The target was a Clr5 domain-containing protein from the fungal family Hypoxylaceae, and the sequence used may be just one domain of it.

Target sequence: MEAIQPPETVPTSDTRMTSMIEYRIPSYLVNPENLIRVLRENFQDNYRVKVRNDNYSISTPRKLTKSELIMCH

The binder was a nanobody, numbered sequentially along its chain rather than by an antibody scheme.

Starting design: QVQLQESGGGLVQAGDSLRLSCTTSGSTSNIIIMGWFRQAPGEEREFGASITTGGSTRYADSVKGRFTISRDNAKNTVYLQMNSLKAEDTAVYYCAAARVTGSTLVIGMDYWGQGTQVTVSS

Predicted complex (target, then binder):
């Protein structure tokens, strides 16, 4: 399945966000309160976090930087 | 690549202390977190402690208050000070390191040492 509808979901904010990336961080690498704080600081409400087994599955407009990941510890 | 070398394991009695060391070598600039894990016979490997390059630390509840992770950046070495050891702490202890690259979509512990045996007799 390759059909994606990135630009039709939100009018003006969609034109500023064309794609999200998904990645996983093992739960032993992050403090969940710090993770949420860092995500809100950098992306406001434009992120998603799911718990999957021993991992957090994170969707953001760009990868967290090294400094940002350290702050999630 | 990155190499991790543990040392300091051995046989001790309950109540004793022991300090493990983990020295890193190679291309370490992208390493952001190092940690210690352990695996007892017949058990899954479990998280013990972790430390960031900035000195922030995390501990599993089972070791909190007894174990201390620390870092000497000049020596590229991370330590695990283990106090008040119990028979339940008997395990192979592994050093591990997590890196971040611009192309990686999965973030986790990418490098593992060979393990060092810690045996606590009662």
């Amino acid at each position: 399945m390759e059909a994606i509808q990135p630009p039709e979901t939100v009018p003006t904010s969609d034109t500023r966000m064309t794609s999200m990336i998904e990645y996983r961080i093992p739960s032993y690498l992050v403090n969940p309160e710090n993770l949420i704080r860092v995500l809100r600081e950098n992306f406001q409400d434009n992120y998603r976090v799911k718990v999957r087994n021993d991992n957090y599955s994170i969707s953001t407009p760009r990868k967290l930087t090294k400094s940002e990941l350290i702050m999630c510890h | 690549q990155v190499q991790l070398q543990e040392s300091g394991g051995g046989l001790v009695q309950a109540g004793d202390s022991l300090r493990l060391s983990c020295t890193t070598s190679g291309s370490t600039s992208n390493i952001i977190i190092m940690g210690w894990f352990r695996q007892a016979p017949g058990e899954e490997r479990e998280f013990g402690a972790s430390i960031t390059t900035g000195g922030s630390t995390r501990y599993a509840d089972s070791v909190k208050g007894r174990f201390t992770i620390s870092r000497d950046n000049a020596k590229n070495t991370v330590y695990l000070q283990m106090n008040s050891l119990k028979a339940e702490d008997t395990a192979v202890y592994y050093c591990a390191a997590a890196r971040v690259t611009g192309s990686t979509l999965v973030i986790g512990m990418d490098y593992w040492g060979q393990g060092t045996q810690v045996t606590v007799s009662s």

The site on the target combined a strand (Ile21 to Pro26), the helix and loop after it (Ser27 to Asn31), and a stretch from Lys63 through a helix to the terminal His73. Every structure and every change in binding described here was computed, not measured.

The first trial was L105T, in CDR3, where the leucine only grazed the target's Tyr23 and Lys63. The edit ranked better and entered the working design. Thr105 formed a backbone-to-backbone hydrogen bond with the target's Arg24, perhaps because threonine favors the extended shape needed to pair with a strand.

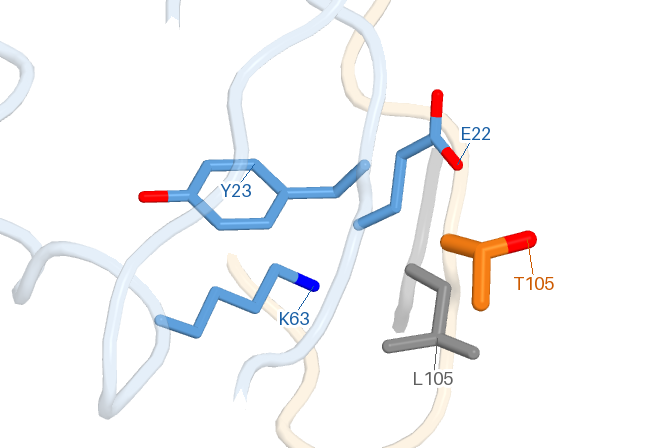
L105T beside the target's Glu22, Tyr23 and Lys63, with the old side chain gray, the new one orange and target residues blue. The close-ups each come from a single predicted structure, whose polar contacts are dashed; the discussion ignores those that don't recur across predictions.

Trial 2 was T52I/I107M. In CDR2, Thr52 lay against the target's His73; in CDR3, Ile107 paired its backbone with the target's Arg24 and rested on Ile25 and Leu69. The pair ranked worse. The variant could not be placed reliably on the target, and the two edits' effects could not be separated.

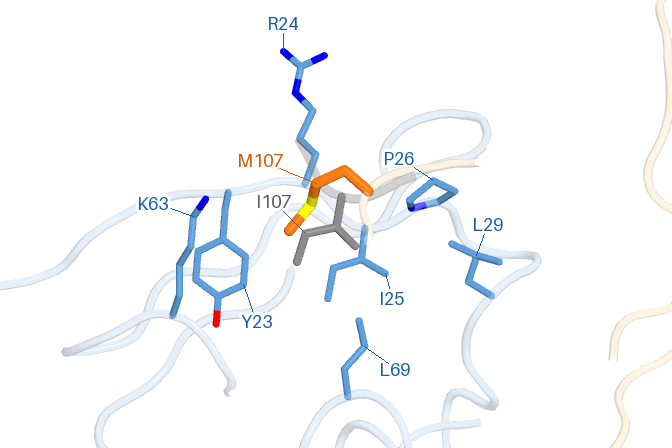
I107M near the target's Arg24, Ile25 and Leu69.

Trial 3, R99S/G102D, changed two CDR3 residues that had no lasting contact with the target. Predicted binding improved, and both edits were kept. Ser99 remained free and Asp102 only brushed the target's Lys63, but the binder's Asn30 gained a hydrogen bond to Lys66 and its Val100 settled against Leu69. A more negative loop may suit these lysines, though neither edit could be credited alone.

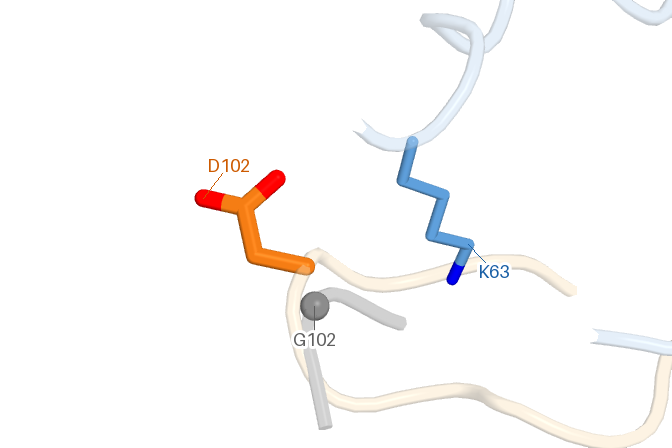
G102D beside the target's Lys63.

In trial 4, S50R/S56T replaced two CDR2 serines, each hydrogen-bonded to the target's His73. The result was a large predicted loss, with no dependable binding geometry. Bulkier side chains, especially arginine, may have crowded the histidine.

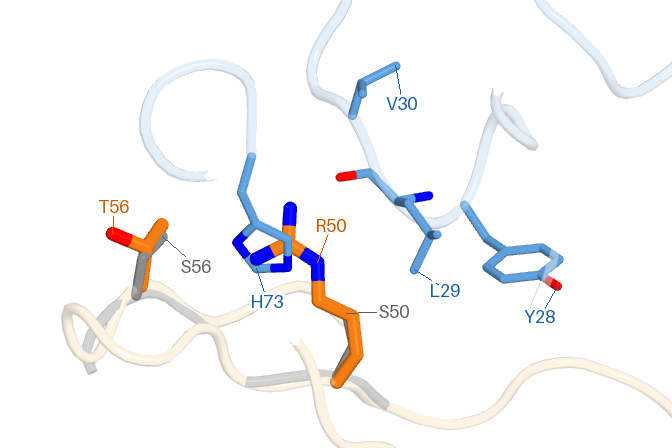
S50R/S56T laid onto the earlier pose, near the target's Tyr28, Leu29, Val30 and His73.

Trial 5 made V106P in CDR3, where the valine lightly touched the target's Arg24. It ranked lower. Pro106 made no steady contact, and the binder lost hydrogen bonds from Thr105 to Arg24, Thr104 to Lys63 and Arg58 to Tyr28. Proline's rigid ring probably distorted the segment pairing with the target's strand.

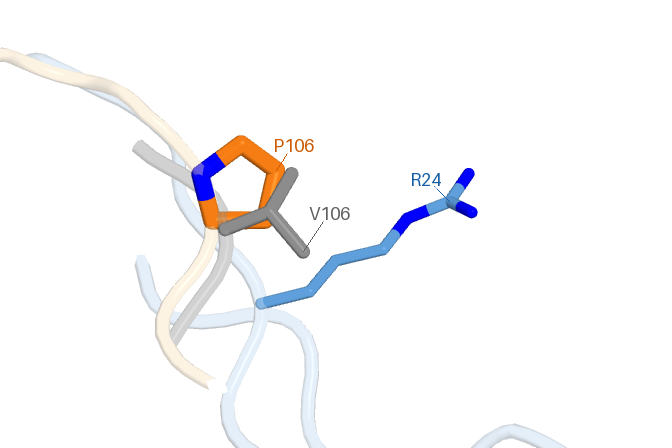
V106P beside the target's Arg24.

Trial 6 was D102I, at the aspartate skimming the target's Lys63. The edit was computed to be unfavorable. Isoleucine touched that lysine just as lightly, but the binder's Asn30 and Val100 lost their new contacts, and Arg58 its bond to the target's Tyr28. Aspartate's charge or backbone preferences may have helped position the loop.

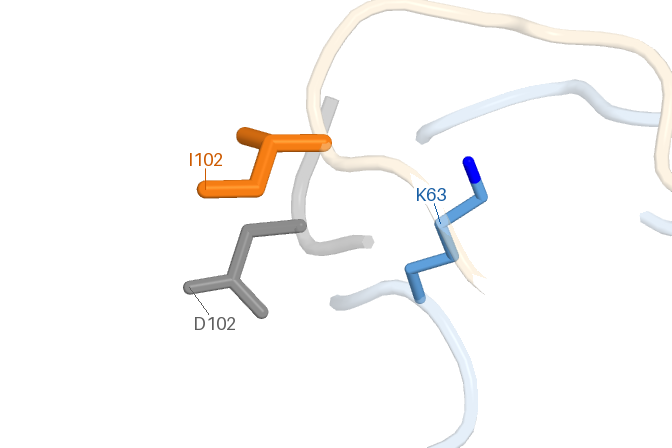
D102I beside the target's Lys63.

Trial 7 was R58E/D102P. Arg58, in CDR2, hydrogen-bonded to the backbone of the target's Tyr28 and Val30 and leaned on His73, while Asp102 sat near Lys63. The variant ranked far worse, and its placement was uncertain. Glutamate cannot donate hydrogen bonds to backbone carbonyls as arginine can, though the proline may also have hurt.

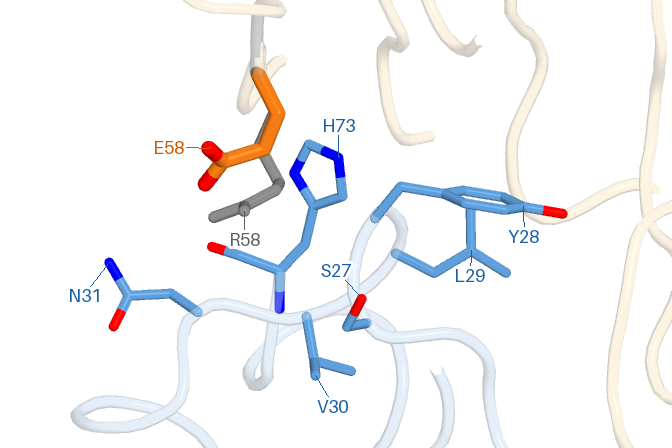
R58E laid onto the earlier pose, near the target's Tyr28, Val30 and His73.

Trial 8, I32V/R58G, changed the same arginine together with Ile32, a CDR1 residue lying on the target's Lys66 and Ile70. Predicted binding was greatly reduced, and no trustworthy complex emerged. Both edits removed side-chain atoms from the interface, so either could have been responsible.

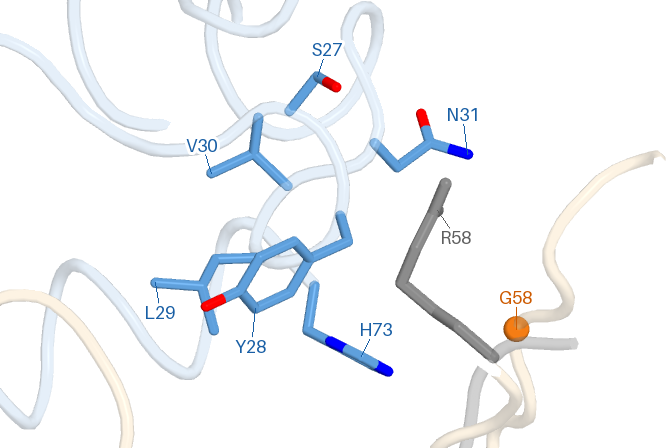
R58G near the target's Tyr28, Val30 and His73.

Trial 9 applied D102Y/S103V to neighboring CDR3 residues, both at the fringe of the target's Lys63. This ranked far lower, without a reliable pose. The slight original contacts did not explain so large an effect; the loop may prefer small polar residues here.

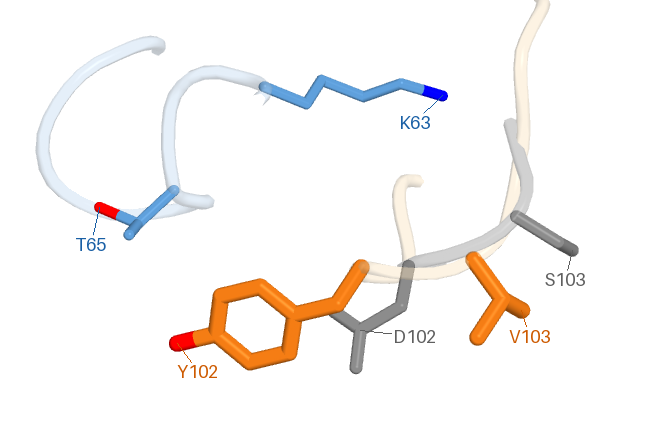
D102Y/S103V near the target's Lys63 and Thr65.

Trial 10, I107V, shortened the residue that paired with the target's Arg24 and rested on Ile25 and Leu69. It brought a predicted loss. Val107 kept both hydrophobic contacts but lacked the backbone bond, suggesting that isoleucine's shape held the main chain in a better position.

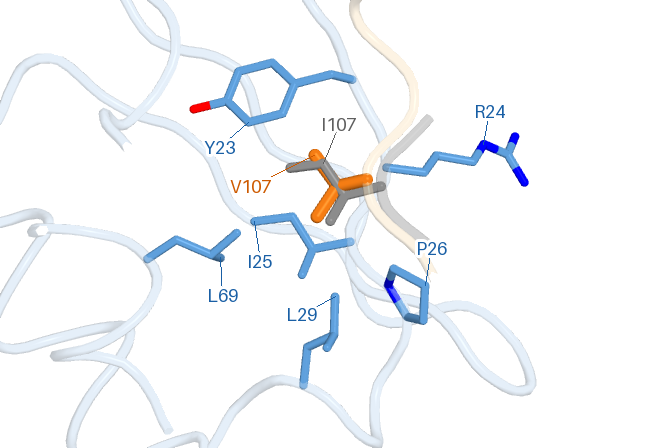
I107V near the target's Arg24, Ile25 and Leu69.

Trial 11 was T52I alone, at a threonine now touching the target's Ile70 and His73. The edit was computed to be strongly unfavorable. Ile52 touched only His73. Although the binder's Met109 gained a backbone bond to Tyr28, its Asn30, Val100 and Thr101 lost their contacts with Lys66, Leu69 and Lys63, respectively. A larger, wholly nonpolar side chain may have shifted the binder.

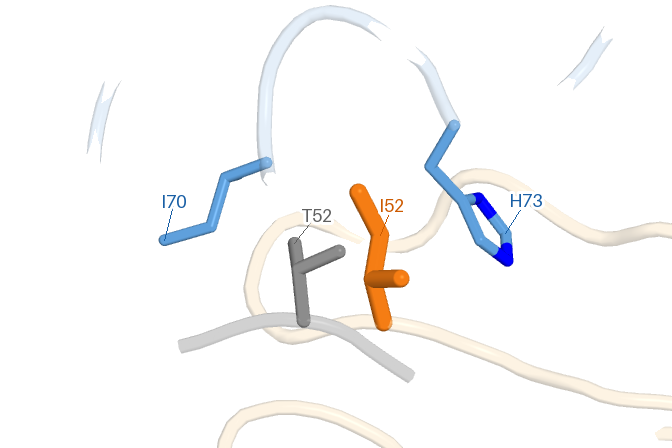
T52I beside the target's Ile70 and His73.

Trial 12, T52N, replaced that same threonine against the target's Ile70 and His73. It ranked higher and joined the working design. Asn52 kept both contacts and hydrogen-bonded to the backbone of Ile70. The binder's Ser56 added a backbone bond to His73, while Thr101 lost its bond to Lys63. Carbonyls near a helix's end often lack partners, and the amide probably reached one that threonine did not.

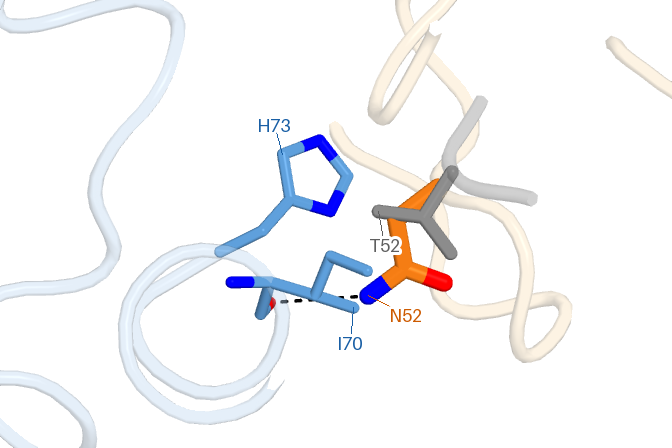
T52N beside the target's Ile70 and His73.

Trial 13 was I32V/I51L. Ile32 lay on the target's Lys66 and Ile70, and Ile51, in CDR2, scarcely met His73. Conservative as the edits were, the predicted loss was large and the pose unresolved. Valine at 32 had now appeared in two poorly ranked pairs, which implicated it without isolating it.

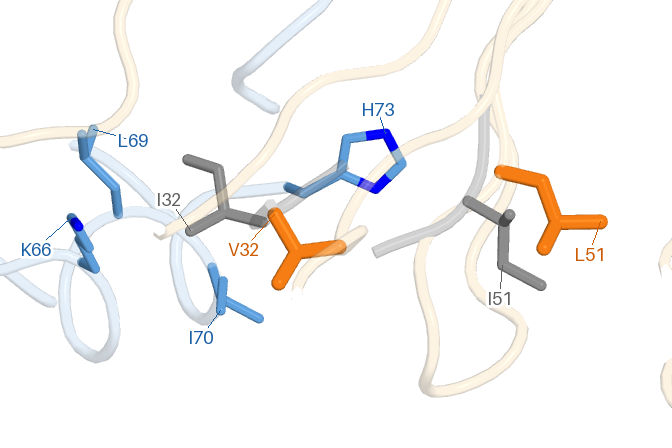
I32V/I51L near the target's Lys66, Leu69, Ile70 and His73.

Trial 14 combined V100A/T105N. Val100 rested on the target's Leu69, while Thr105 lay against Tyr23 and paired with Arg24. The variant ranked much worse. Asn105 preserved both interactions, but Ala100 touched Lys66 instead of Leu69. The binder's Ile32 picked up Leu69, and its Arg58 lost the bond to Tyr28. Alanine's shorter reach was a plausible cause, though not tested alone.

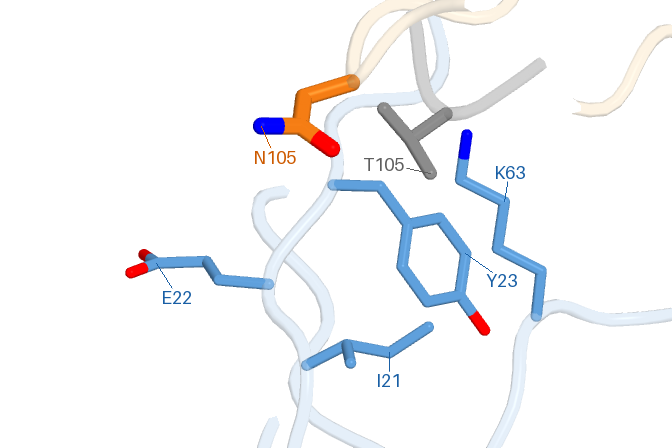
T105N near the target's Ile21, Glu22, Tyr23 and Lys63.

Trial 15 was A98V/M109F, both in CDR3. Ala98 grazed the target's Leu29, and Met109 lay against Tyr28. The pair gave a large predicted gain and was carried forward. Val98 still only grazed Leu29, whereas Phe109 covered both Tyr28 and Leu29, and the binder's Arg58 gained contact with Leu29 and Asn31. The aromatic ring probably filled this hydrophobic patch better, but valine may have contributed.

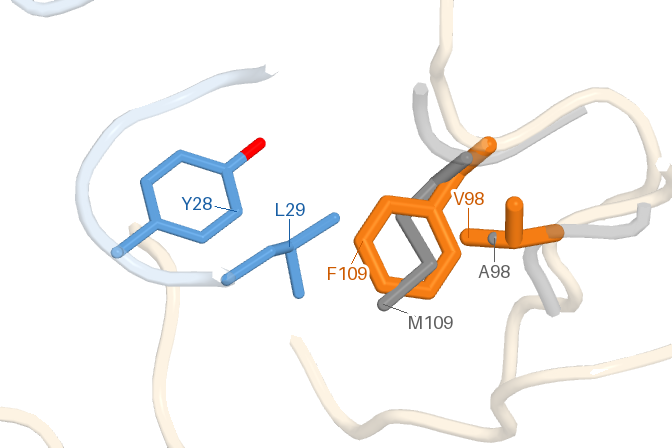
A98V/M109F beside the target's Tyr28 and Leu29.

Trial 16, I32T/F109S, altered the isoleucine on the target's Lys66 and Ile70 and the phenylalanine on Tyr28 and Leu29. Predicted binding fell sharply, leaving no credible pose. Smaller polar side chains presumably covered these nonpolar surfaces poorly.

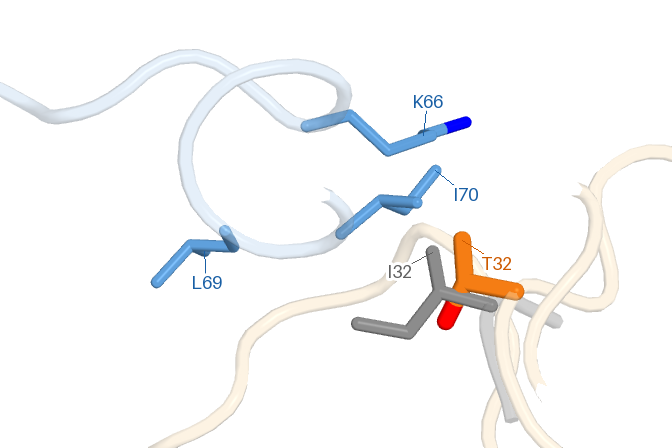
I32T laid onto the earlier pose, near the target's Lys66, Leu69 and Ile70.

Trial 17 was T105D, at the threonine touching the target's Tyr23 and paired with Arg24. It ranked worse. Asp105 kept the backbone bond but lost the tyrosine contact, although the binder's Thr104 gained a backbone bond to Lys63. A carboxylate may be unwelcome beside the target's aromatic ring and nearby Glu22.

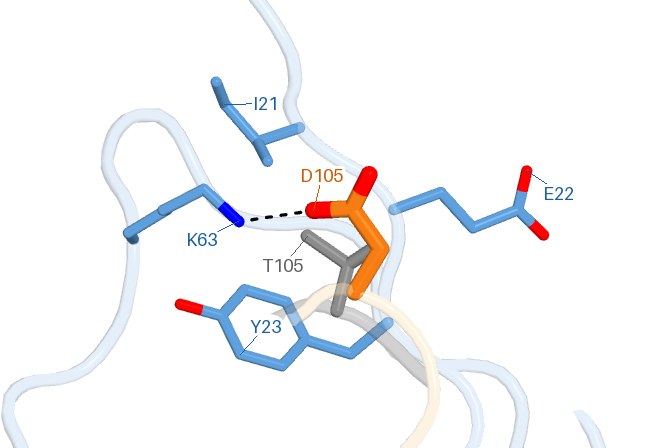
T105D near the target's Ile21, Glu22, Tyr23 and Lys63.

Trial 18 was I51Q/T104F, at residues only marginally touching the target's His73 and Tyr23, respectively. It was computed to be highly unfavorable. Gln51 stayed marginal, while Phe104 lay against the target's Tyr23, Lys63 and Leu69 and made a backbone bond to Lys63. The binder's Val98 and Ile107 gained contact with Leu29 and Leu69, but its Arg58 left Asn31 and its Thr105 left Tyr23. These contacts did not explain the large loss; glutamine may have disturbed a position that usually faces the nanobody's core.

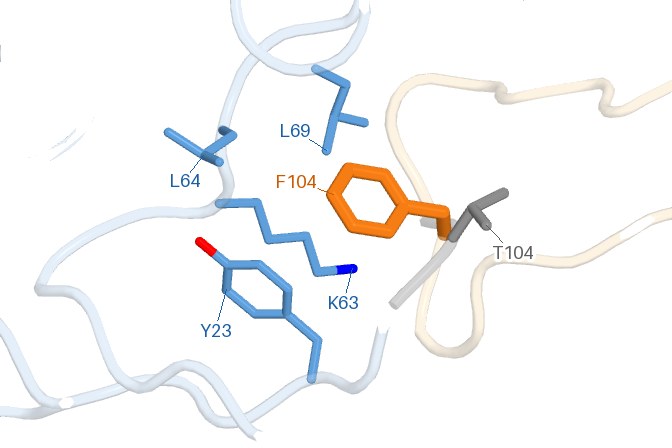
T104F near the target's Tyr23, Lys63, Leu64 and Leu69.

The best design was the one from trial 15, carrying T52N/A98V/R99S/G102D/L105T/M109F. It ranked far better than the start, and its interface was predicted with confidence.

Final design: QVQLQESGGGLVQAGDSLRLSCTTSGSTSNIIIMGWFRQAPGEEREFGASINTGGSTRYADSVKGRFTISRDNAKNTVYLQMNSLKAEDTAVYYCAAVSVTDSTTVIGFDYWGQGTQVTVSS

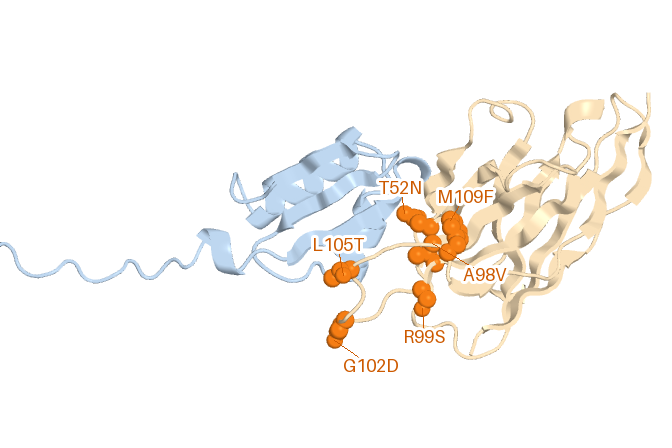
The final complex, with the target pale blue, the binder pale orange and side chains that differ from the start as orange spheres.

Against this target, the predictions favored hydrophobic cover of its Tyr28 and Leu29, supplied by the binder's Phe109, Phe37, Phe47 and Ile33. They favored compact polar residues around the target's Ile70 and His73 (Ser50, Asn52 and Ser56), with the binder's Arg58 reaching the backbone of Tyr28 and Val30. The target's strand was best met by Thr105 and Ile107 pairing with Arg24. Its later helix was met by the binder's branched Ile32 and Val100 and by hydrogen bonds from Ser29 and Asn30 to Lys66, with Asp102 near Lys63.

The predictions disfavored isoleucine at binder positions 52 and 102, aspartate at 105, proline at 106 and valine at 107. On the weaker evidence of paired edits, they also argued against enlarging the serines at 50 and 56, replacing Arg58, or shrinking the side chains at 32, 100 and 109.